# Editing a minibinder against a CENP-V/GFA domain-containing protein

Target, a CENP-V/GFA domain-containing protein (possibly a single domain of it): MPLIASCHCGATKIQAPVPTSATECNCTYCARTGAVWAYYKPGEMQMLSQEGEATYSASEAGNLHHFCGRCGMQTWGESPDWASVYNVDGTPKPGFEAGSFPSARIHALNLRLVDDLDWSAIAVEKVDGRNSW

Starting design, a 72-residue minibinder: GLNFYHHDAAAAFLLRILRGPAPKDIAALRRMVANIRKNVGTSEEAERHPENRKLREVLEIGEELLREREAQ

Predicted structure:
Amino acid sequence: MPLIASCHCGATKIQAPVPTSATECNCTYCARTGAVWAYYKPGEMQMLSQEGEATYSASEAGNLHHFCGRCGMQTWGESPDWASVYNVDGTPKPGFEAGSFPSARIHALNLRLVDDLDWSAIAVEKVDGRNSW
Amino acid sequence: GLNFYHHDAAAAFLLRILRGPAPKDIAALRRMVANIRKNVGTSEEAERHPENRKLREVLEIGEELLREREAQ
Repeated sequence: MPLIASCHCGATKIQAPVPTSATECNCTYCARTGAVWAYYKPGEMQMLSQEGEATYSASEAGNLHHFCGRCGMQTWGESPDWASVYNVDGTPKPGFEAGSFPSARIHALNLRLVDDLDWSAIAVEKVDGRNSW
Repeated sequence: GLNFYHHDAAAAFLLRILRGPAPKDIAALRRMVANIRKNVGTSEEAERHPENRKLREVLEIGEELLREREAQ
């Protein structure tokens, strides 16, 4: 059964499959949001409403952080899907050059916005995004 | 897996590629630097943005590496 994530005021509601895993990152952005991310391909999440949605980003091609412009809740994000171009060891997949930016995007849903989520059924991985450099 | 979905991961990943064995060909290095430059934001707001700041640092490293190789 799908889950529903909602910002505090209800202007943003997102339906998605229940995840089995999630990520908690300590980078400077993520730490400030307190978010726990579940990742989805485009089309796997359904935007039931997004009235007054706003974004925060450094560039159009990079990470795009969506939040509710009414109540300020960080709802979801999208970023280049680096796994679509690169192998785990950093080498480009066939047909791609080193340094290429993916055209494919990946979505991240803030699971903190889901009421009554069964956290015991989700493997949450802590990621050191602050120092992984 | 690849943890490139967070805001700093792209910069860190690209820096790892620049410091590694590829690209060894100067034409390939030039293309890599051009790809990075294309994705760095140029507005005043973008220049202050923490995610853009990291990408600019990576770009500066790539441009210096390219200059060094072009001087050979």

The site combined target strands bearing Trp37, Tyr39 and His65 with the aromatic side chains of Trp82, Tyr86, Phe101 and Trp133. The binder's N-terminal loop lay against those strands and Trp82. Its first helix touched all four of the latter aromatics, its second covered the target loop from Glu97 to Phe101, and its fourth reached target His65 and Trp133.

All structures and effects on binding described here were computed, so they are plausible estimates rather than measurements. Each candidate carried three binder edits and was compared with the incumbent, the best design up to that point.

## Candidate 1

The edits were Leu2 to Pro, Asn3 to Ala and Ala11 to Leu. Leu2 had rested on target Trp82, Ala83 and Tyr86 through Val88, Asn3 had no stable partner, and Ala11 had touched target Trp133.

The mutant looked like a wash in the prediction, and the starting design stayed. Pro2 only grazed target Thr23, while Leu11 kept the Trp133 contact. New contacts elsewhere, including binder Asp8 on target Cys27, may have offset the lost leucine packing.

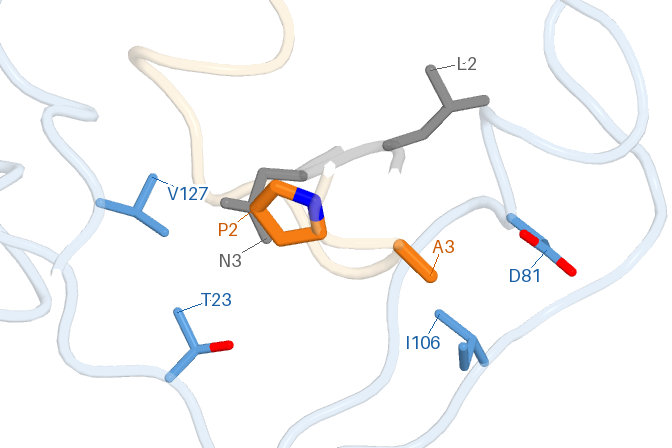
Leu2 to Pro and Asn3 to Ala near target Thr23 and Ile106, with old side chains gray, new ones orange and target residues blue. These views use one predicted model apiece and draw its polar contacts as dashes; some don't hold up in repeat predictions, and the text doesn't count them.

## Candidate 2

This candidate changed Leu2 to Phe, Phe13 to Ser and Arg16 to Leu. Leu2 and Phe13 had shared target Trp82 and Tyr86, and Arg16 had hydrogen-bonded to the backbone of target Asp89.

On a quick pass, the edits seemed neutral for predicted binding, and they were not kept. None of the new side chains held a contact. The binder shifted, and its Lys38 made backbone hydrogen bonds with target Glu60 and Ala61, perhaps compensating.

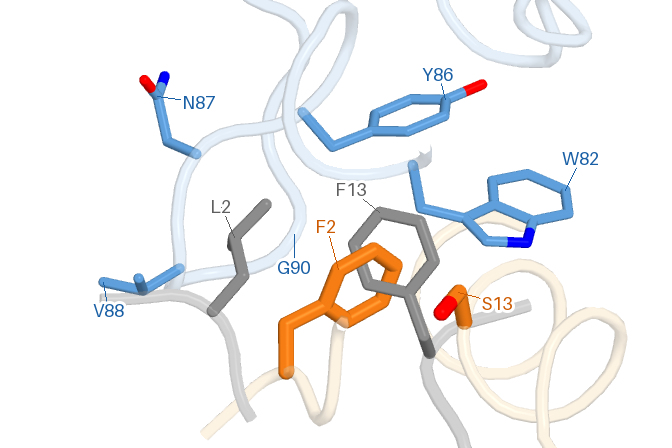
Leu2 to Phe and Phe13 to Ser, with target Trp82, Tyr86 and Val88.

## Candidate 3

The edits were Ala12 to Leu and Ile17 to Lys in helix 1, and Asn39 to His in helix 2. The old residues had touched target Trp133, Tyr86 and Phe101, respectively.

The variant behaved as a compromised binder in the model and was dropped. Leu12 stayed on target Trp133 and the His39 backbone bonded to target Ser59, but Lys17 only skimmed the surface. Trading hydrophobic packing on Tyr86 for a charged side chain may have contributed.

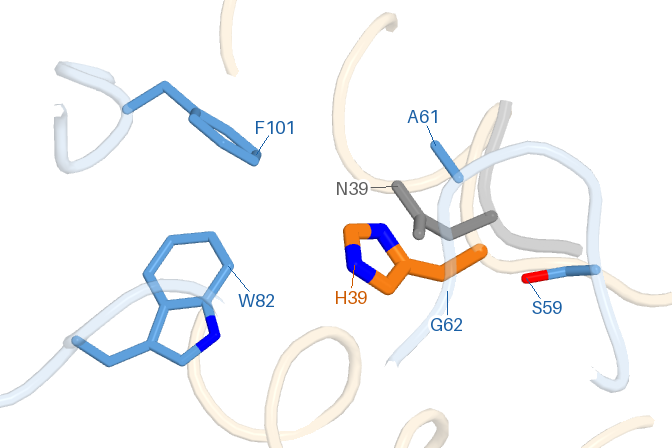
Asn39 to His, with target Ser59, Ala61 and Phe101.

## Candidate 4

Phe13 to Trp came with Leu15 to Ser and Met32 to Asp. Phe13 had lain against target Trp82, Tyr86 and Gly90, Leu15 against target Trp133, and Met32 against target Gly99.

With these edits introduced, predicted affinity fell, and the incumbent stayed. The binder could not be placed reliably, leaving no contacts to interpret. Making two hydrophobic interface residues small and polar was a plausible cause, as was the larger ring at position 13.

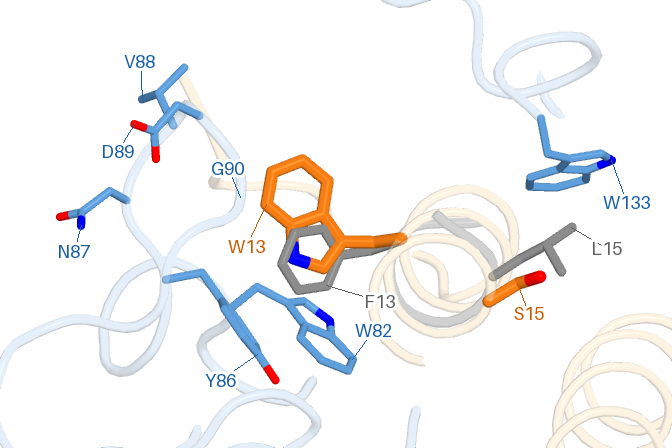
Phe13 to Trp and Leu15 to Ser, with target Trp82, Tyr86 and Trp133.

## Candidate 5

The edits were Ala11 to Tyr, Asn35 to Glu and His49 to Asp. Ala11 had touched target Trp133, Asn35 had brushed target Gly99 and Phe101, and His49, in a loop, had hydrogen-bonded to target Tyr56.

The set weakened predicted binding and was discarded. No dependable pose emerged to explain why, although aspartate would be a poor substitute for a histidine ring packed against a tyrosine.

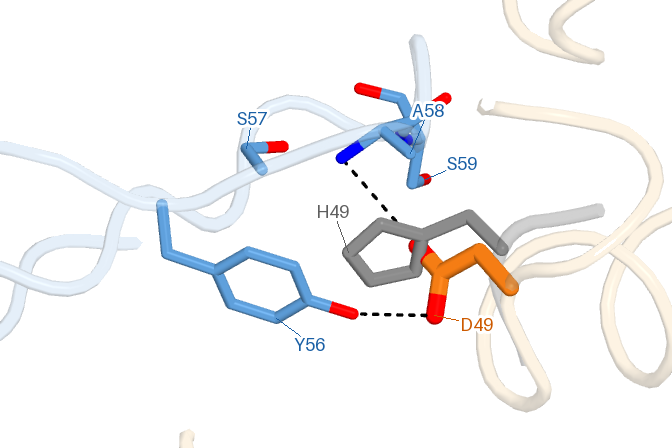
His49 to Asp, with target Tyr56 through Ser59.

## Candidate 6

This candidate changed Gly1 to Gln, His6 to Phe and Ala10 to Glu. Gly1 had been free, His6 had lain on target Cys25 and Trp37 with a backbone bond to Asn63, and Ala10 had touched target Trp82.

The variant was predicted to bind far more strongly and became the incumbent. Glu10 both packed against and hydrogen-bonded to target Trp82, whose indole NH suits a carboxylate. Phe6 rested on target Cys25, and Gln1 grazed target Val88. Elsewhere, the backbone of binder Phe4 gained a bond to target Ser79, and binder Ala28 and Arg31 engaged target Ala98. Better seating of the loop and helices may have explained the gain, but no edit was isolated.

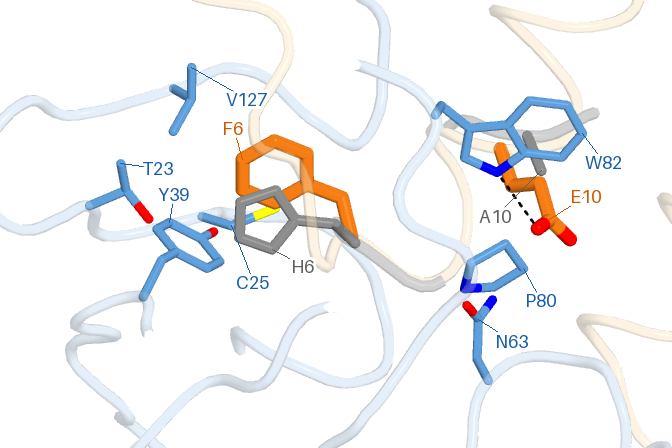
His6 to Phe and Ala10 to Glu, with target Cys25, Asn63 and Trp82.

## Candidate 7

The edits were Tyr5 to Trp, Phe6 to Leu and Met32 to Tyr. Tyr5 had nestled among target Trp37, Tyr39 and neighbouring strand residues, hydrogen-bonding to His65. Phe6 had touched target Cys25, and Met32 target Gly99 and Phe101.

The modelled mutant looked like a large step backward and was rejected. The pose moved, and Trp5 stayed on the strands without the His65 bond, while Leu6 and Tyr32 made only glancing contact. The pocket may have suited tyrosine's size and hydroxyl better than a bulkier indole.

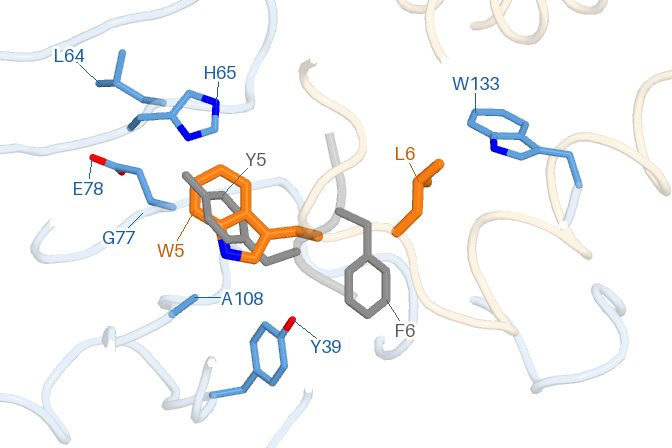
Tyr5 to Trp and Phe6 to Leu, with target Tyr39, His65 and Ala108.

## Candidate 8

Phe4 to Val came with Phe13 to Trp and Glu51 to Asn. Both phenylalanines had leaned on target Trp82, and Glu51, in helix 4, had hydrogen-bonded to target Asn63 and His65.

At a glance, the edits seemed to hurt predicted binding badly, and none was retained. The model found no convincing placement, as in the earlier candidate carrying Trp13. That hinted at crowding by the larger ring, though other edits accompanied it both times.

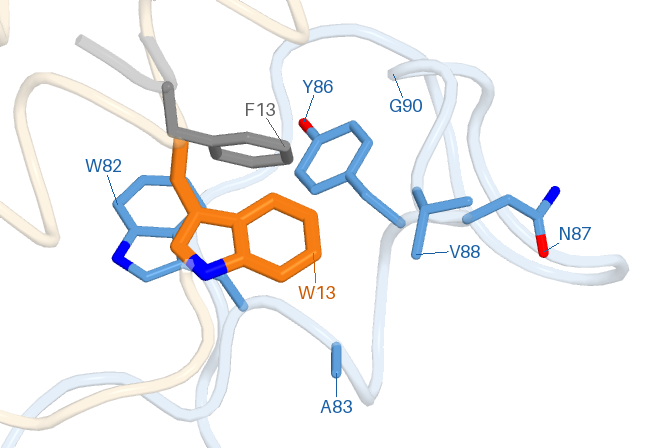
Phe13 to Trp, with target Trp82, Tyr86 and Gly90.

## Candidate 9

All the edits fell in helix 1: Asp8 to His, Ala9 to Arg and Ile17 to Val. Asp8 had contacted target Cys27 and the Thr28 backbone, Ala9 had brushed target Gly129, and Ile17 had met target Tyr86 and Gly90.

The variant behaved as a severely compromised binder in the prediction and was dropped. Arg9 reached target Trp82, but His8 and Val17 lost contact. The binder shifted and its Phe4 lost the bond to target Ser79, suggesting that the N-terminal loop had been unseated.

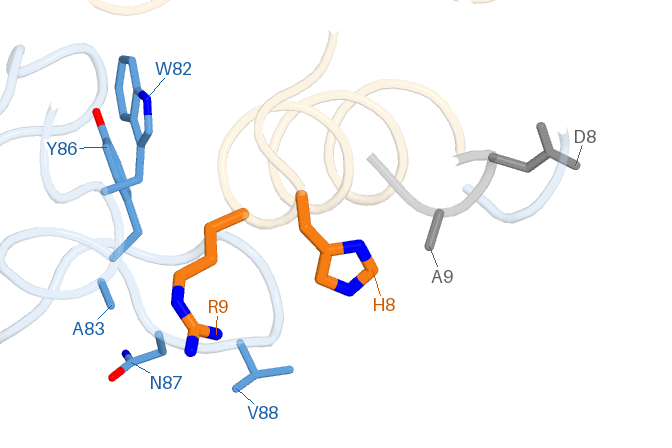
Ala9 to Arg and Asp8 to His, with target Trp82, Ala83 and Tyr86.

## Candidate 10

The edits were Ala12 to Arg, Met32 to Phe and Asn39 to Arg. Ala12 had touched target Trp133, while Met32 and Asn39 had both lain against target Phe101.

With these edits introduced, computed affinity rose, and the candidate became the incumbent. Arg12 lay on target Trp133 and hydrogen-bonded to Ser132, and Phe32 covered target Gly99 and Phe101. Arg39 stretched across target Gly62, Pro80 and Phe101, bonding to Asn63 and the Ala61 backbone. Arginine offers both a long packing surface and hydrogen-bond donors, which may have outweighed the nearby positive charge of target Arg105. The gain came despite binder Glu10 losing its bond to target Trp82.

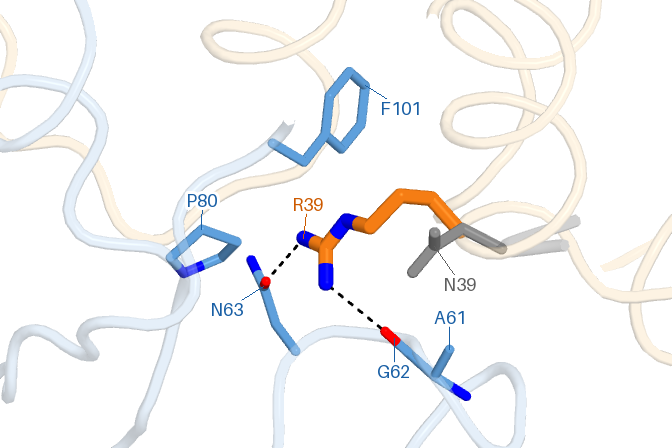
Asn39 to Arg, with target Ala61, Asn63, Pro80 and Phe101.

## Candidate 11

This candidate changed His7 to Asn, Asn35 to Phe and His49 to Ser. Each old residue had hydrogen-bonded to the target: His7 to the Asn63 backbone, Asn35 to the Gly99 backbone, and His49 to Tyr56.

The edits sharply weakened predicted binding and were set aside. Asn7 bonded to target Asn63, Phe35 packed against target Trp82 and Phe101, and Ser49 scarcely reached the target. The added aromatic packing apparently could not replace the lost polar contacts.

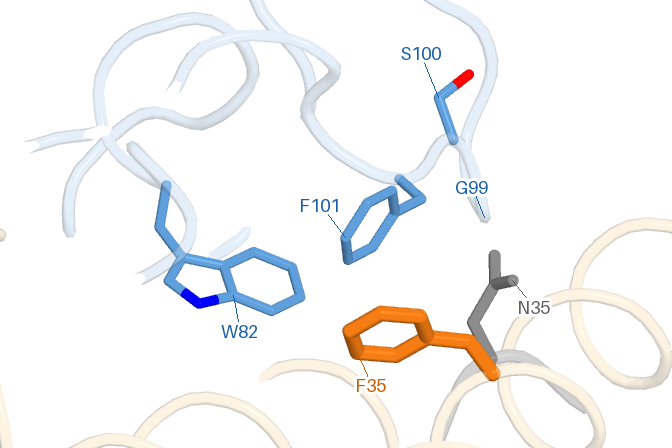
Asn35 to Phe, with target Trp82, Gly99 and Phe101.

## Candidate 12

Asn35 to Phe came here with Ile36 to Val and Ala46 to Leu. Asn35 had engaged target Gly99 and Phe101, Ile36 had grazed Phe101, and Ala46, in helix 3, had touched target Ser59.

This variant probably bound far less strongly, according to the model, and the incumbent stayed. Val36 lost contact, and Leu46 moved onto target Ala58. Phe35 again exchanged the Gly99 bond for packing on target Trp82, adding to the suspicion that this position needed a small polar side chain.

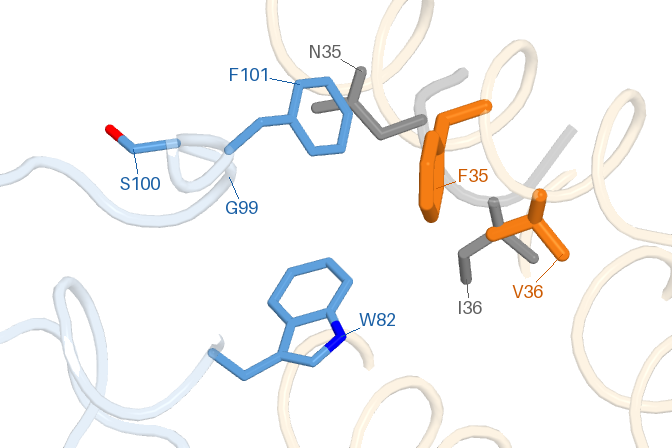
Asn35 to Phe and Ile36 to Val, with target Trp82, Gly99 and Phe101.

## Candidate 13

The edits were Leu15 to Met, Ala28 to Glu and Val58 to Phe. Leu15 and Val58 had both rested on target Trp133, and Ala28 on target Ala98.

Honestly, the mutant looked like a big step backward in predicted binding, and it was not kept. Without a trustworthy pose, the cause remained open. Glu28 might have been repelled by target Glu97, or Phe58 might have crowded Trp133.

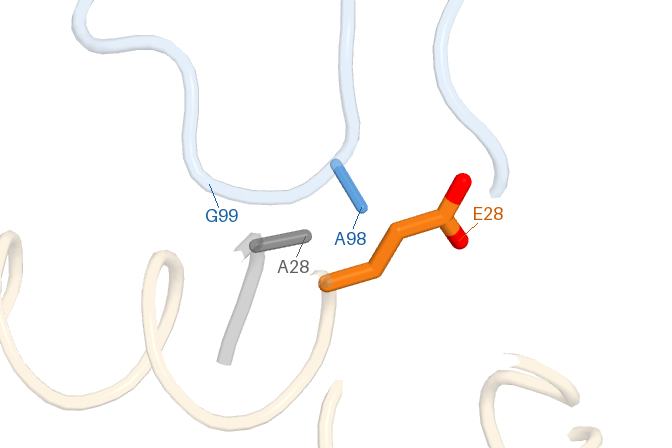
Ala28 to Glu, with target Ala98 and Gly99.

## Candidate 14

Phe6 to His and Arg12 to Ala restored starting residues, alongside Glu47 to Lys. Phe6 had lain on target Cys25, Cys27, Cys30 and Val127, Arg12 had engaged target Ser132 and Trp133, and Glu47 had no lasting contact.

On a quick pass, the set seemed binding-neutral in the model, so the incumbent stayed. His6 kept only target Cys27, Ala12 kept target Trp133, and Lys47 remained free. This suggested that Phe6 and Arg12 were not essential here, and that their companion edits may have carried the earlier gains.

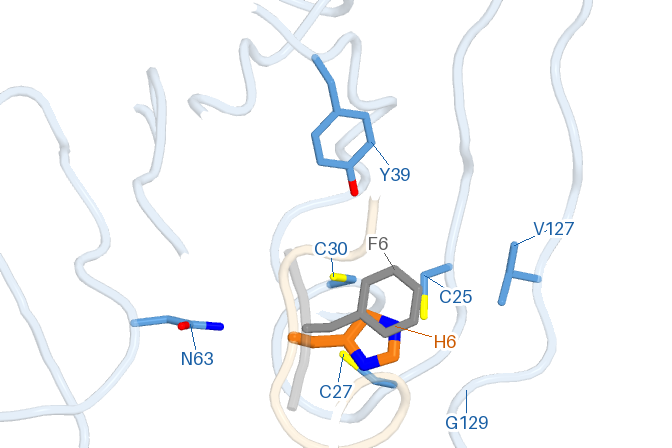
Phe6 to His, with target Cys25, Cys27, Cys30 and Val127.

## Candidate 15

The edits were Leu2 to Tyr, Tyr5 to Ser and Lys54 to Phe. Leu2 had covered the target patch around Trp82, and Tyr5 had filled the strand pocket. Lys54 had lain on target Trp133 and bonded to the backbones of Gly129, Arg130 and Ser132.

The variant behaved as a poorer binder in the prediction and was discarded. Tyr2 found contacts including target Ala83 and Val88, but Ser5 reached only target Ser79 and Phe54 held nothing. An emptied pocket and the loss of lysine's hydrogen bonds were both likely costs.

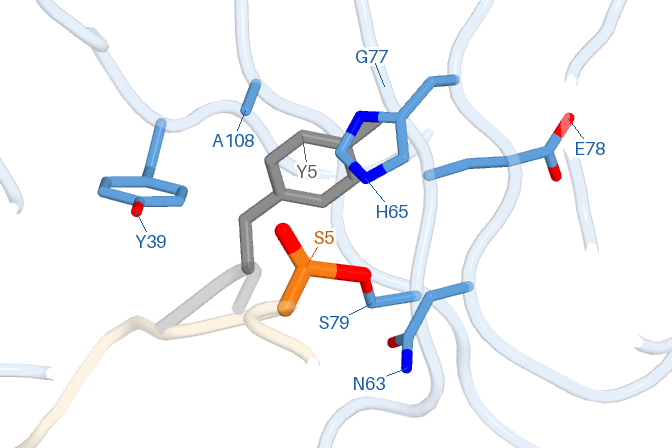
Tyr5 to Ser, with target Tyr39, His65 and Ser79.

## Candidate 16

This candidate changed Ile17 to Lys, Ala28 to Glu and Val58 to Met. Ile17 had touched target Tyr86 and Gly90, Ala28 target Ala98, and Val58 target Trp133.

With these edits introduced, expected affinity fell steeply, and the incumbent remained. The complex was too uncertain to show a cause, though placing charges at two nonpolar contacts was a reasonable suspect.

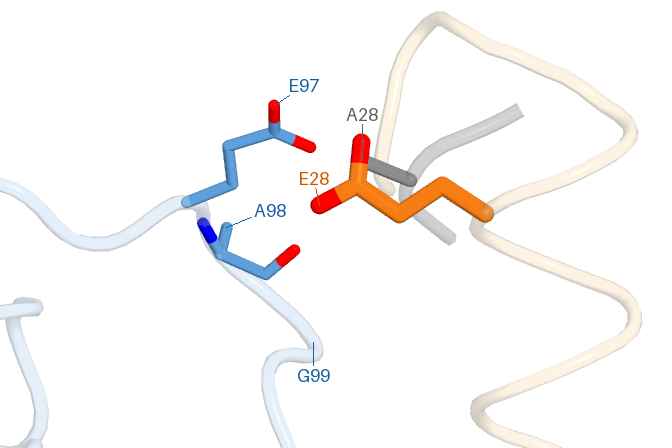
Ala28 to Glu, with target Glu97, Ala98 and Gly99.

## Candidate 17

The edits were Arg31 to Val, His49 to Arg and Val58 to Ile. Arg31 had formed a salt bridge with target Glu97 and bonded to the Ala98 backbone. His49 had bonded to target Tyr56, and Val58 had touched target Trp133.

The combination greatly weakened modelled binding and was rejected. Val31 lost the target, Arg49 bonded to the backbone of target Ala58 instead of Tyr56, and Ile58 stayed on Trp133. The missing salt bridge plausibly accounted for part of the drop.

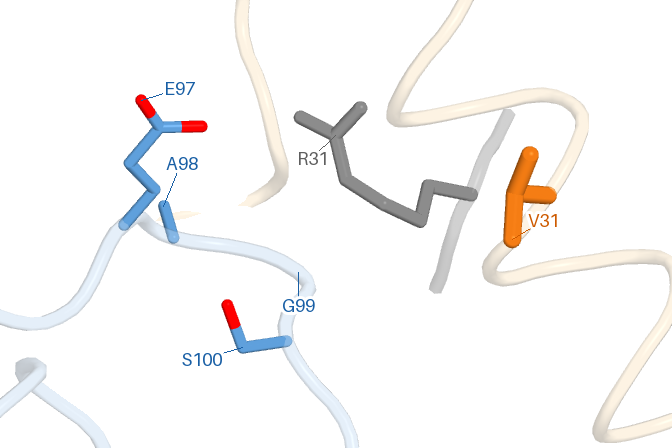
Arg31 to Val, with target Glu97 through Ser100.

## Candidate 18

Phe6 to His came with Asn35 to Gln and His49 to Asp. Phe6 had covered the target's cysteine cluster, Asn35 had bonded to the backbone of target Gly99, and His49 to target Tyr56.

By prediction, the variant probably bound much less strongly, and it was dropped. His6 kept most of the packing, Gln35 touched target Phe101 without the Gly99 bond, and Asp49 disengaged. Since His6 had been tolerated in candidate 14, positions 35 and 49 were the likelier causes.

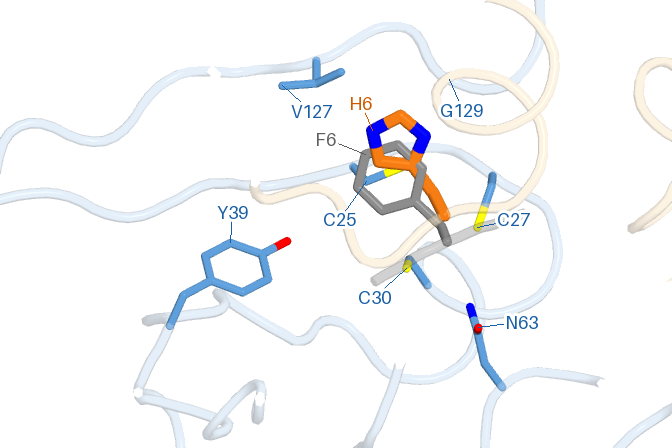
Phe6 to His, with target Cys25, Cys27 and Val127.

## Candidate 19

The edits were Asn3 to Trp, Arg12 to Ile and Leu14 to Asn. Asn3 had touched target Tyr39 and Ile106, Arg12 had engaged target Ser132 and Trp133, and Leu14 had bridged target Trp82 and Phe101.

The mutant looked like a major step backward in the model and was not adopted. Ile12 still lay on the same partners, but Trp3 and Asn14 hardly met the target, and binder Tyr5 lost its backbone bonds to target Tyr39 and Asn63. A broken hydrophobic bridge and a disturbed loop may both have mattered.

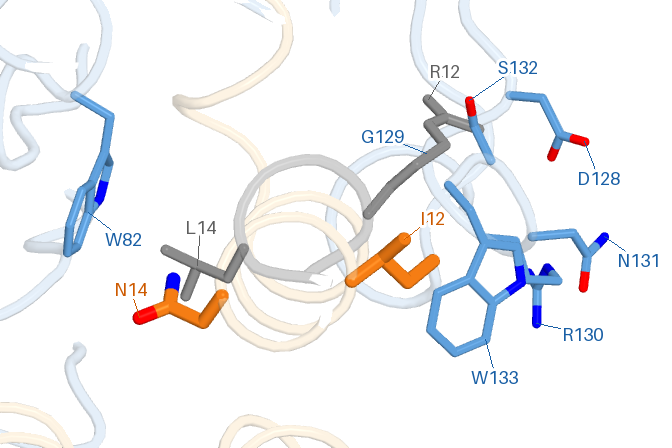
Arg12 to Ile and Leu14 to Asn, with target Trp82, Ser132 and Trp133.

## The final design

Candidate 10 was the overall best: QLNFYFHDAEARFLLRILRGPAPKDIAALRRFVANIRKRVGTSEEAERHPENRKLREVLEIGEELLREREAQ

It carried Gly1 to Gln, His6 to Phe and Ala10 to Glu from candidate 6, plus Ala12 to Arg, Met32 to Phe and Asn39 to Arg. Its interface was modelled confidently, and its predicted binding was far better than that of the starting design.

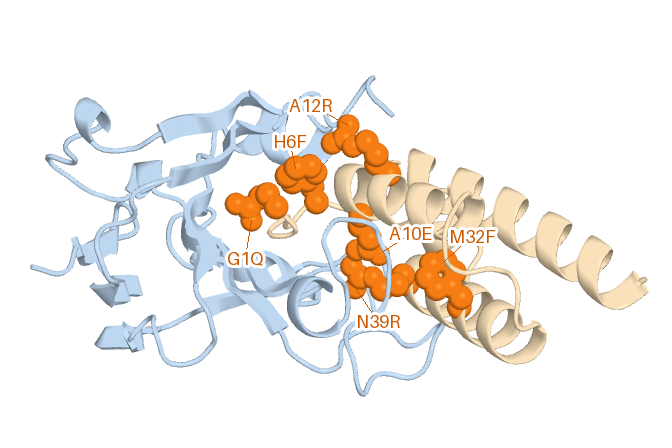
The final complex, with the target pale blue, the binder pale orange and side chains that differ from the start as orange spheres.

## What the target wanted from a binder

Because edits came in groups, preferences at single positions remained inferences. The predictions favored a hydrophobic framework: binder Tyr5 in the pocket by target Tyr39 and His65, Phe4 and Leu14 on target Trp82, Ile17 on target Tyr86, and Leu15 and Val58 on target Trp133.

Around it, they favored polar side chains with the reach to meet specific partners: binder Arg31 to target Glu97, Asn35 to the target Gly99 backbone, His49 to target Tyr56, and Lys54 to the target's C-terminal backbone. The gains came with sets that included an acid at binder position 10, phenylalanine at 32 and arginine at 39. Binder positions 2, 6 and 12 allowed some variation.

The predictions disfavored sets that put tryptophan at binder position 13, placed charges at 17 or 28, made Leu14 or Leu15 polar, or replaced Tyr5, Asn35, His49 or Val58. Overall, they favored keeping the hydrogen-bonding side chains at positions 31, 35, 49 and 54 over trading them for more hydrophobic surface or a different reach.